# Substitutions in a nanobody against ribosomal protein bS20

A histidine sat on the helical face chosen as the binding site, surrounded by arginine, lysine and hydrophobic side chains. The target was small ribosomal subunit protein bS20 from Planctomycetota, and the binder was a 126-residue nanobody (VHH). All structures and binding changes described here were computed from predicted interfaces, and none was measured.

Target sequence: MRQDKKRHARNKWRKQRVRLQTRAFSEAVRTKDVKGAEEEFRKLCSILDKVSSTSTMHKNTAARKKSRLAAHLKALRAA

Starting nanobody: EVQLVESGGGLVQAGDSLRLSCTASGRTSSIGSMAWFRQAPGKEREFVSVINWKIGSTDYADSVRGRFSISADSAKNTVYLQMNSLKPEDTAVYYCAVSSRYVIFPGDFEDEVDHWGQGTQVTVSS

Predicted starting complex, target first:
């Protein structure tokens, strides 16, 4: 029980970091801030690498998320 | 504050097509994206497709990619889901969803939904 609560809290914190950084990237894309989106992209990829080194996220999941991020940035640059 | 009205569901045969519609009304100026989710009996609701309102970029669940197509008519605040080559496993209640955020990770998007539609039943018989 106590071990499960600690694991849940760490996983929630890691997921929150990803969510907050995703929102930052999303807002830069929505406002067509290309330079901002590039900076938030780099930060989010770093967080995904760190989180995928833990039990919270599998490395294959992180790779797929990074691929989707790159696609969004490419679409923004072409718009 | 935003209201969503879905239509277009029904009973069809495997291989048939259906087109779902969802029209947003109310405070529509805050729409960032609109999406379709579905929930089969006894299963968790799952992402189907999304369109990002301003840029028009789209994404799809792997299970429907190549068969389903999402589009929008922003002048009518309406999103469409064209469903081709329907299979019995596509049987579900389909929900329209709206978010003020641009969708980045479709699998995590459900937590970002601001409003859900009432759902429309799609039944595909073998």
């Amino acid at each position: 029980m106590r071990q499960d609560k600690k694991r849940h809290a760490r996983n929630k914190w890691r997921k929150q970091r990803v969510r907050l950084q995703t929102r930052a990237f999303s807002e830069a894309v929505r406002t067509k801030d290309v330079k901002g989106a590039e900076e938030e992209f780099r930060k989010l990829c770093s967080i995904l690498d760190k989180v995928s080194s833990t039990s919270t996220m599998h490395k294959n999941t992180a790779a797929r998320k990074k691929s989707r991020l790159a696609a969004h940035l490419k679409a923004l640059r072409a718009a | 504050e935003v209201q969503l009205v879905e239509s277009g569901g029904g009973l069809v045969q495997a291989g048939d097509s259906l087109r779902l519609s969802c029209t947003a009304s109310g405070r529509t100026s805050s729409i960032g994206s609109m999406a379709w989710f579905r929930q089969a009996p006894g299963k968790e609701r799952e992402f189907v497709s999304v369109i990002n309102w301003k840029i028009g970029s789209t994404d799809y669940a792997d299970s429907v990619r190549g068969r389903f197509s999402i589009s929008a008519d922003s002048a009518k605040n309406t999103v469409y889901l064209q469903m081709n080559s329907l299979k019995p496993e596509d049987t579900a209640v389909y929900y329209c969803a709206v978010s003020s955020r641009y969708v980045i990770f479709p699998g995590d998007f459900e937590d970002e939904v601001d409003h859900w539609g009432q759902g429309t039943q799609v039944t595909v018989s073998s």

Residues were numbered sequentially along each chain, with no antibody numbering scheme. In the starting model, the binder's CDR3 ran across the site, with I104 lying against the histidine, target H72. The binder's acidic D59, D108 and E112 paired with target R68, K65 and R23, respectively. Each step was made on the current lead, initially the starting nanobody, and compared with it.

## Step 1: D59Q/S100E

With D59Q/S100E, predicted binding deteriorated relative to the current lead. D59, in CDR2, had formed a salt bridge with target R68, while S100, in CDR3, only grazed target R30. The variant could not be placed on the target with confidence. Glutamine lacks the charge for that bridge, which was a plausible cost, but the two substitutions could not be judged separately. Neither was kept.

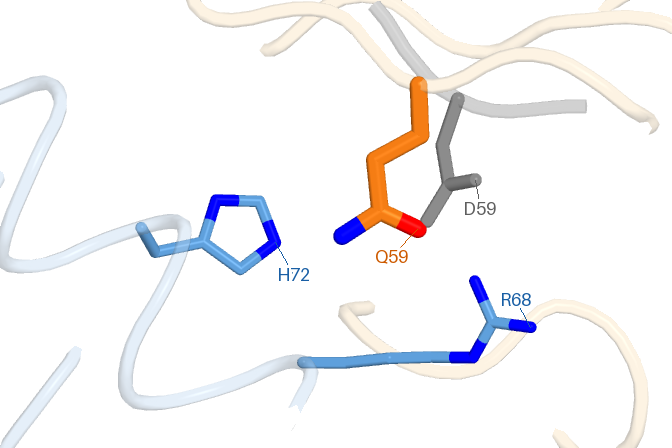
D59Q beside target R68 and H72, with the old side chain in gray, the new one in orange and target residues in blue. Dashes in these pictures mark polar contacts in a single prediction; the text follows the consensus of the predictions, so the two can differ.

## Step 2: Y102Q/P106E

The Y102Q/P106E form was predicted to perform worse than the current lead. In CDR3, Y102 had rested on target V29 and R30 and made a backbone hydrogen bond to target S26, and P106 had lain against target R68. No reliable binding geometry emerged. Losing either the aromatic surface or the proline's restraint on the loop could have been responsible, and the pair was dropped.

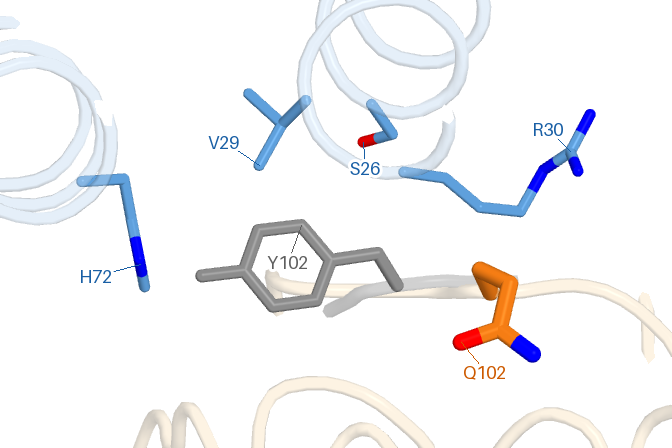
Y102Q with target S26, V29, R30 and H72.

## Step 3: R101N

With R101N, affinity was expected to decrease. R101, in CDR3, had packed against target R23 even though both were positively charged. Asparagine removed the apparent clash of charges, yet left the model unsure how the nanobody sat. Arginines can stack through their flat guanidinium groups, so the packing may have been worth more than the repulsion cost. R101 stayed.

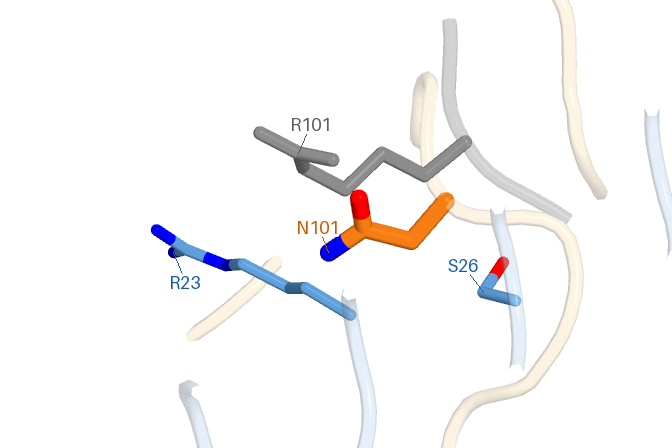
R101N near target R23 and S26.

## Step 4: I104N

The I104N variant was predicted to bind more loosely. I104 had nestled among target T22, F25, S26 and H72, with its backbone hydrogen-bonded to the histidine. The asparagine variant had no dependable placement. A polar amide was probably a poor replacement for a hydrocarbon side chain next to the target's phenylalanine, and isoleucine was retained.

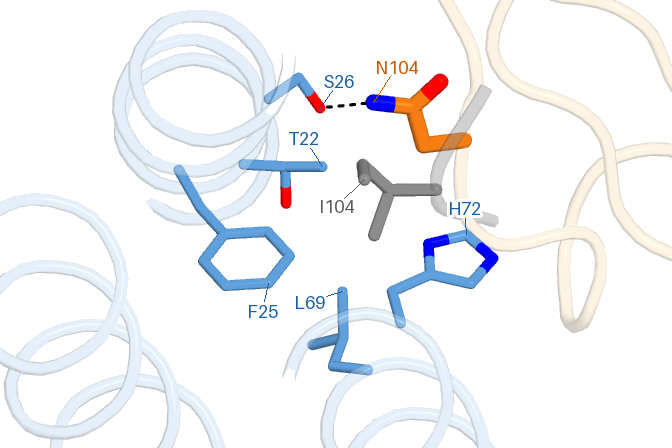
I104N among target T22, F25, S26, L69 and H72.

## Step 5: D111I

After D111I, computed binding remained about the same. Neither the aspartate nor the isoleucine at this CDR3 position touched the target consistently. Exchanging a charge for a hydrophobic group apparently mattered little outside the contact surface, and the current lead was left as it was.

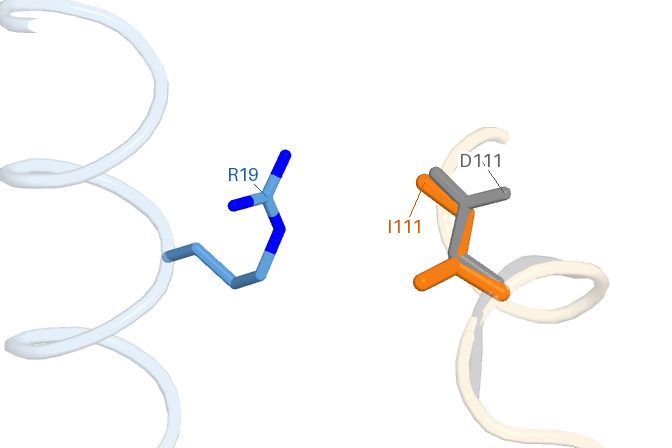
D111I with target R19.

## Step 6: D111W

The D111W form was modelled as roughly on a par with the current lead. Unlike aspartate, the large indole reached target R19 and packed against it. Aromatic rings often pair well with arginine, but this contact at the edge of the site brought no clear predicted gain. The substitution was not adopted.

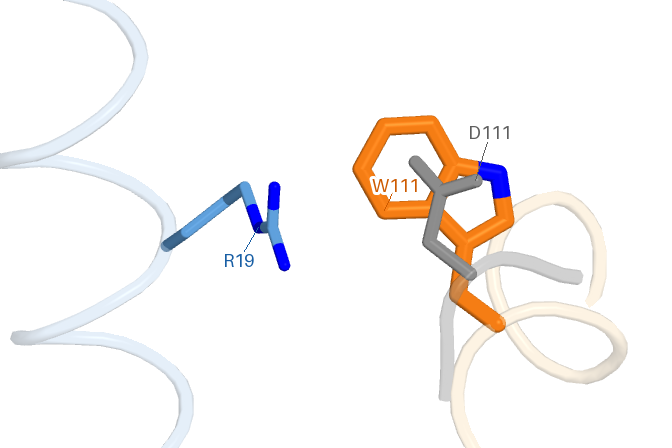
D111W with target R19.

## Step 7: V103F/I104H

For V103F/I104H, predicted affinity fell. Both original CDR3 residues had made backbone hydrogen bonds to target H72, and I104 had also covered target T22, F25 and S26. The new complex was too uncertain for its contacts to be read. A polar ring at 104 may have suited this patch as poorly as asparagine had, although the added bulk at 103 could also have disturbed the loop. Both were discarded.

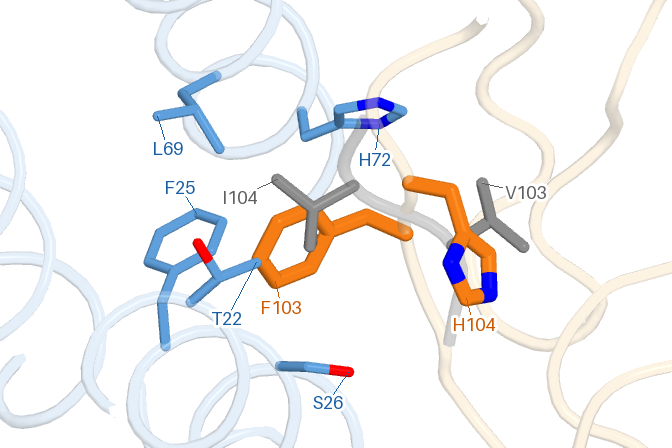
V103F/I104H with target T22, F25, S26, L69 and H72.

## Step 8: I55L

The I55L variant was predicted to bind more tightly. I55, in CDR2, had brushed target V29 and L76. Leucine kept those light contacts and also grazed target K32 and A79, while the backbone hydrogen bond from binder I104 to target H72 disappeared. Moving the side-chain branch outward may have fitted this largely nonpolar edge better, though such faint contacts explained the gain only in part. I55L became the current lead.

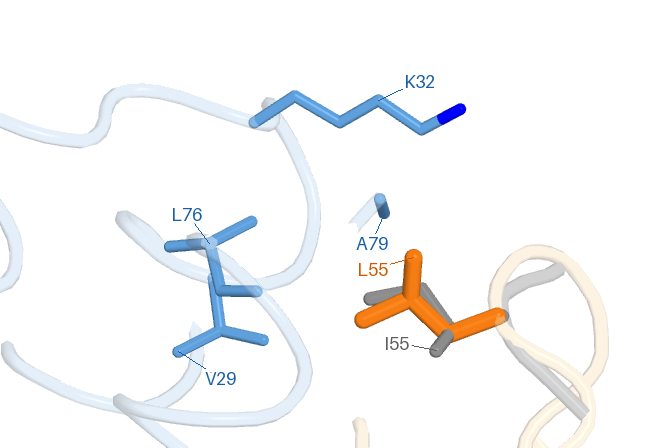
I55L beside target V29, K32, L76 and A79.

## Step 9: D59R

With D59R, predicted binding deteriorated sharply. The CDR2 aspartate that had paired with target R68 was replaced by a longer side chain of opposite charge, and no trustworthy arrangement of the complex remained. Breaking the salt bridge and setting a positive charge against the target's arginine was the likely cause. This single substitution supported the value of an acid here, and D59 stayed.

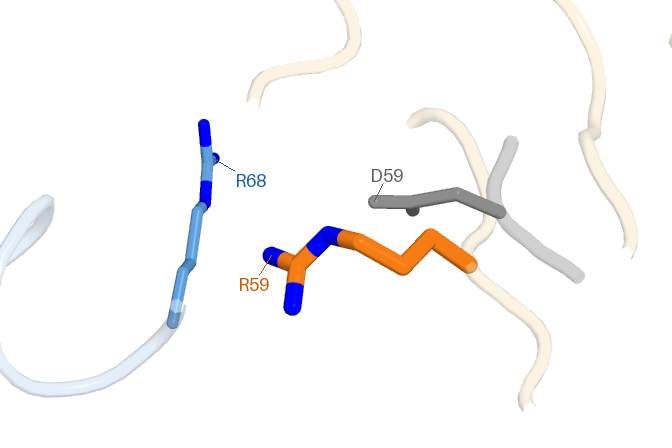
D59R with target R68.

## Step 10: S57T

The S57T form was predicted to outperform the current lead. S57, in CDR2, had scarcely reached target H72, whereas threonine packed against it. Binder L55 also settled onto target A75. The added methyl group probably helped fill the space between CDR2 and the target helix, and S57T was carried forward.

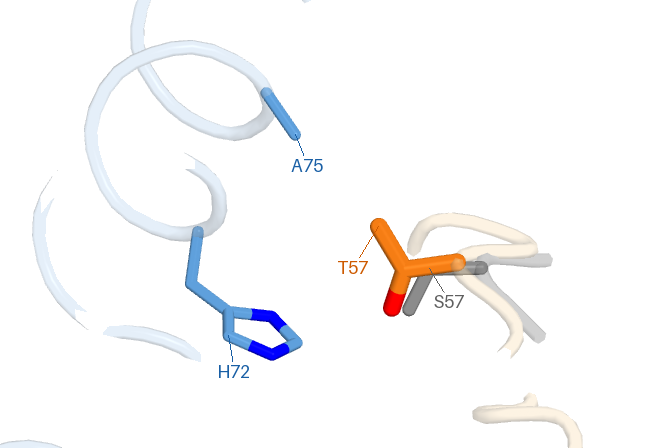
S57T beside target H72 and A75.

## Step 11: N52R/G107E

With N52R/G107E, affinity was expected to increase. In CDR2, N52 had only skimmed target H72, and arginine packed on it, at the price of lying near the like-charged target R68. In CDR3, G107 had made no lasting contact, and glutamate formed a salt bridge with target K65.

Elsewhere, binder P106 packed on target R68, the binder's framework R65 no longer sat near that arginine, and binder I104 lost its packing on target S26. Better coverage of the histidine and the new charge pair were both plausible contributors, but this step could not separate them. Both entered the current lead.

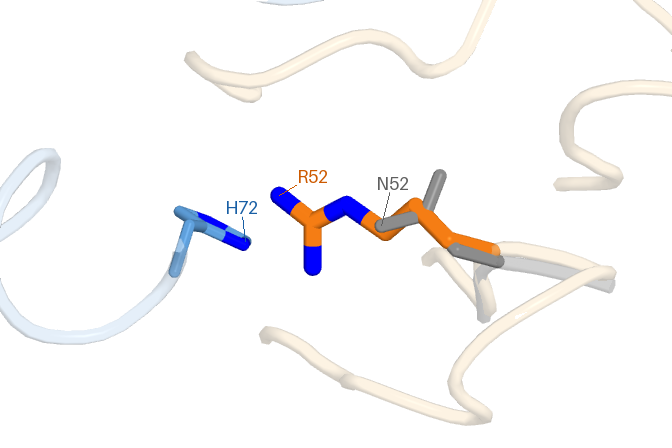
N52R beside target H72.

## Step 12: K54G/T57Y

The K54G/T57Y variant was predicted to bind more tightly than the current lead. In CDR2, K54 had lain against target R30, and glycine gave up that contact. Threonine at 57 had packed only on target H72, whereas tyrosine spread across target A71, H72 and A75. Binder I104 regained target S26, and binder P106 lost its packing on target R68.

The small alanines probably left room for a broad ring to lie against the helix. Removing a lysine from beside an arginine may also have helped. The pair was kept, with the credit undivided.

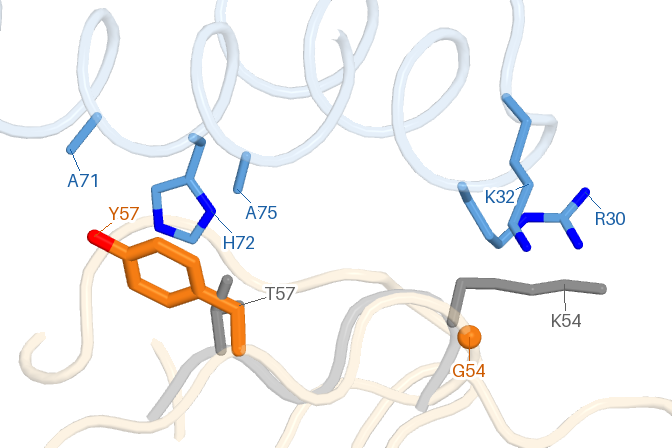
K54G/T57Y with target R30, K32, A71, H72 and A75.

## Step 13: Y102T/I104L

After Y102T/I104L, computed binding deteriorated greatly. By this point Y102 packed on target V29, R30 and H72 and hydrogen-bonded to the histidine, in addition to its backbone bond to target S26. I104 covered target T22, F25, S26 and H72. The variant yielded no convincing placement. Threonine was probably too short to span the tyrosine's contacts, but the reshaped side chain at 104 could have shared the blame. Neither was kept.

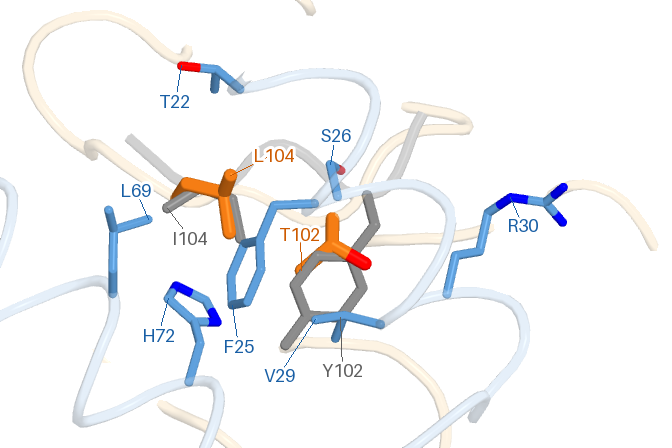
Y102T/I104L with target T22, F25, S26, V29, R30, L69 and H72.

## Step 14: I104V/F105D

The I104V/F105D form was predicted to perform far worse than the current lead. Valine lost the isoleucine's contact with target T22, but touched target V29 and L69 and made a backbone hydrogen bond to target H72. F105, next along CDR3, had packed on target T22, K65, R68 and L69. Aspartate kept only L69 as a packing partner and formed salt bridges with K65 and R68.

CDR2 contacts shifted too. Binder L55 traded target L76 for V29 and K32, and binder D59 hydrogen-bonded to target H72, while binder R52 came off that histidine and binder Y57 came off target A71. The new polar interactions apparently could not make up for the reduced hydrophobic bulk and altered packing. The pair was rejected.

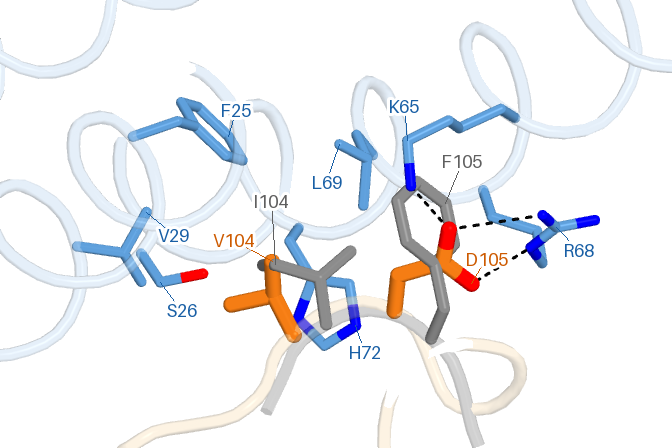
I104V/F105D among target F25, S26, V29, K65, R68, L69 and H72.

## Step 15: Y57K/I104L

For Y57K/I104L, predicted affinity decreased. Lysine at 57 still reached target H72 and A75 but missed A71. Leucine at 104 kept target F25, S26 and H72 while exchanging T22 for L69. A flexible, positive chain may have covered the helix less well than a ring, and leucine may have fitted less snugly than isoleucine. Their effects were not resolved, and both were dropped.

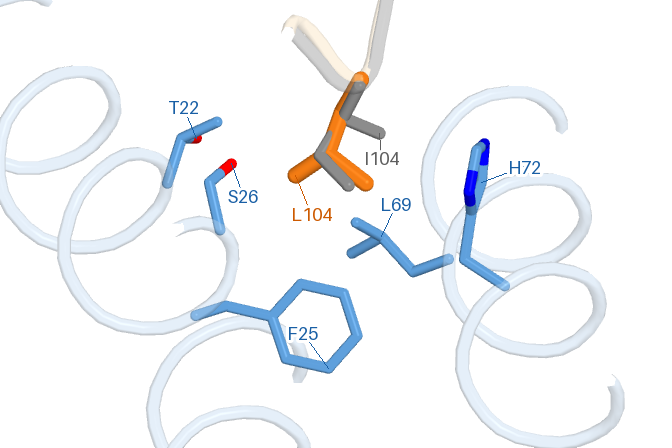
I104L among target T22, F25, S26, L69 and H72.

## Step 16: R52Y/I104L

The R52Y/I104L variant was predicted to bind much more loosely. Tyrosine at 52 preserved the packing on target H72 and removed the positive charge near target R68. Leucine again swapped target T22 for L69, this time with a backbone hydrogen bond to H72, and binder P106 returned to target R68. These contacts offered little explanation for so large a loss, and the current lead stood.

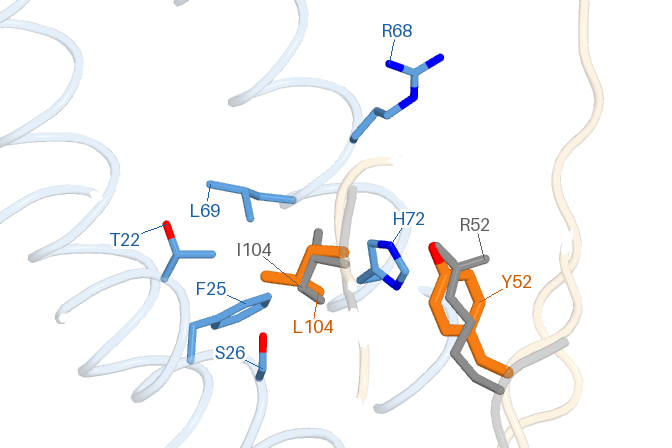
R52Y/I104L with target T22, F25, S26, R68, L69 and H72.

## Step 17: R52Y

With R52Y alone, predicted binding deteriorated steeply. Tyrosine packed on target H72, as arginine had. Around target R68, binder P106 gained packing and binder E107 gained a salt bridge, while the binder's framework R65 came close with a like charge.

This substitution was therefore enough to cause a large predicted loss without I104L. The contacts did not show why, although a long, flexible arginine may have fitted beside the histidine better than a rigid ring. R52 was retained.

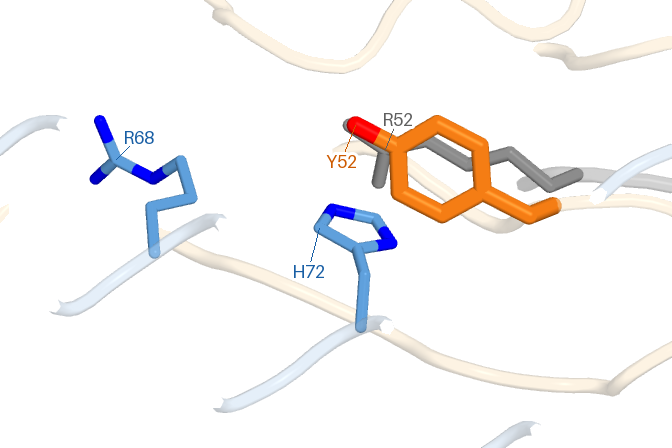
R52Y beside target R68 and H72.

## Step 18: F105M

The F105M form was modelled as far weaker than the current lead. Methionine kept the phenylalanine's contacts with target K65, R68 and L69 but lost T22, and binder P106 picked up target R68. Hydrophobicity alone seemed insufficient. The flat ring probably filled the space between the two target helices in a way that neither methionine nor, earlier, aspartate could. F105 stayed.

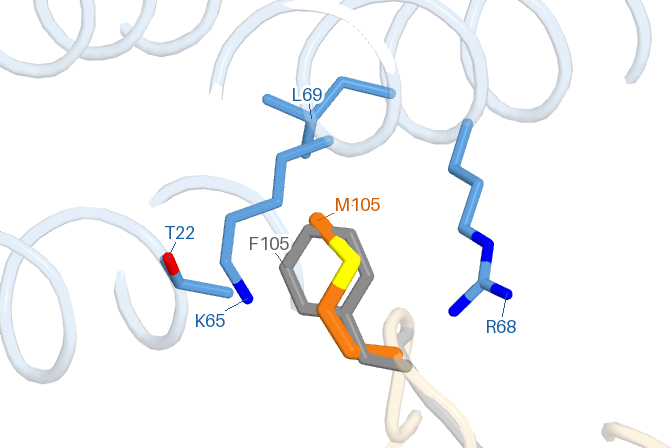
F105M among target T22, K65, R68 and L69.

## Step 19: Y57D/D59E

With Y57D/D59E, affinity was expected to drop substantially. Aspartate at 57 lost the tyrosine's packing on target A71 and A75 and only grazed H72. Glutamate at 59 maintained the salt bridge with target R68, while binder L55 gained target V29 and binder I104 gained target L69. Stripping the ring from the alanine surface was the more evident liability, though a cost from the longer acid could not be excluded. Neither was adopted.

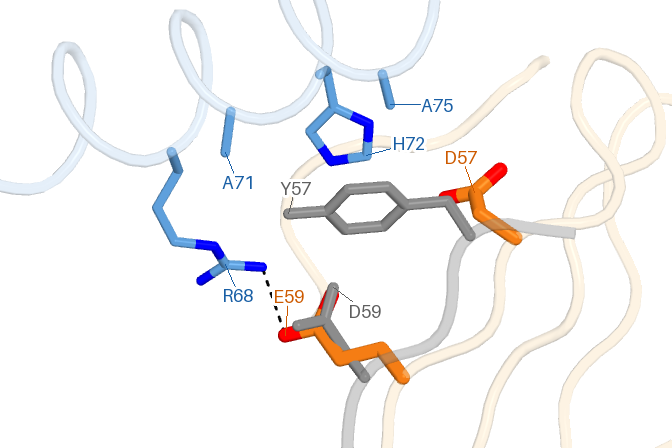
Y57D/D59E with target R68, A71, H72 and A75.

## The final design and what the target favored

The best design overall was the one reached in step 12, carrying N52R/K54G/I55L/S57Y/G107E relative to the start. Its interface was modelled with confidence, and its predicted binding was far better than that of the starting nanobody.

Final nanobody: EVQLVESGGGLVQAGDSLRLSCTASGRTSSIGSMAWFRQAPGKEREFVSVIRWGLGYTDYADSVRGRFSISADSAKNTVYLQMNSLKPEDTAVYYCAVSSRYVIFPEDFEDEVDHWGQGTQVTVSS

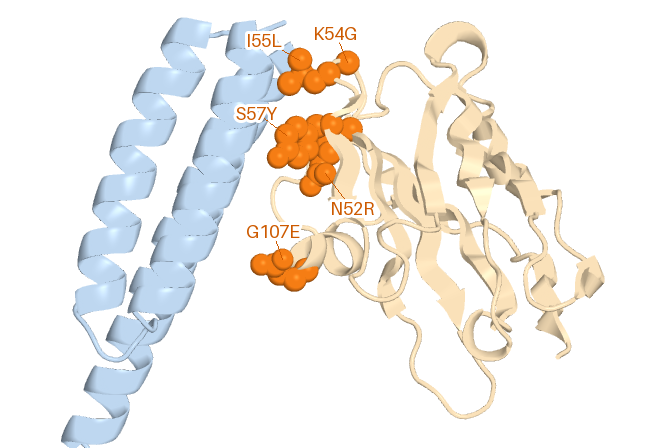
The whole final complex, with the target in pale blue, the binder in pale orange and side chains that differ from the start as orange spheres.

The predictions favored close packing around target H72 and the neighboring helical surface. In the binder's CDR3, this meant tyrosine at 102 across target V29, R30 and H72, isoleucine at 104 against target T22, F25, S26 and H72, and phenylalanine at 105 spanning target T22, K65, R68 and L69. The evidence was most direct for 104 and 105, since Y102 was only replaced in pairs. In CDR2, the preferred set was arginine at 52 on target H72, leucine at 55 on target A75 and L76, and tyrosine at 57 along target A71, H72 and A75. That tyrosine arrived together with glycine at 54.

Around this core, the favored design placed acids opposite the target's bases: binder D59 with R68, E107 with K65, and E112 with R23. The contribution of E107 was never isolated, and E112 was never varied. Binder position 111 tolerated both hydrophobic replacements with no clear benefit.

The predictions argued against polar side chains at binder position 104, loss of the ring at 105, charged replacements for Y57 (tested only in pairs), and a positive charge at 59. They also argued against removing an arginine simply because it lay near another, since replacing either binder R52 or R101 weakened predicted binding. On this basic target, the models favored added salt bridges only in a design that also kept its close-fitting core.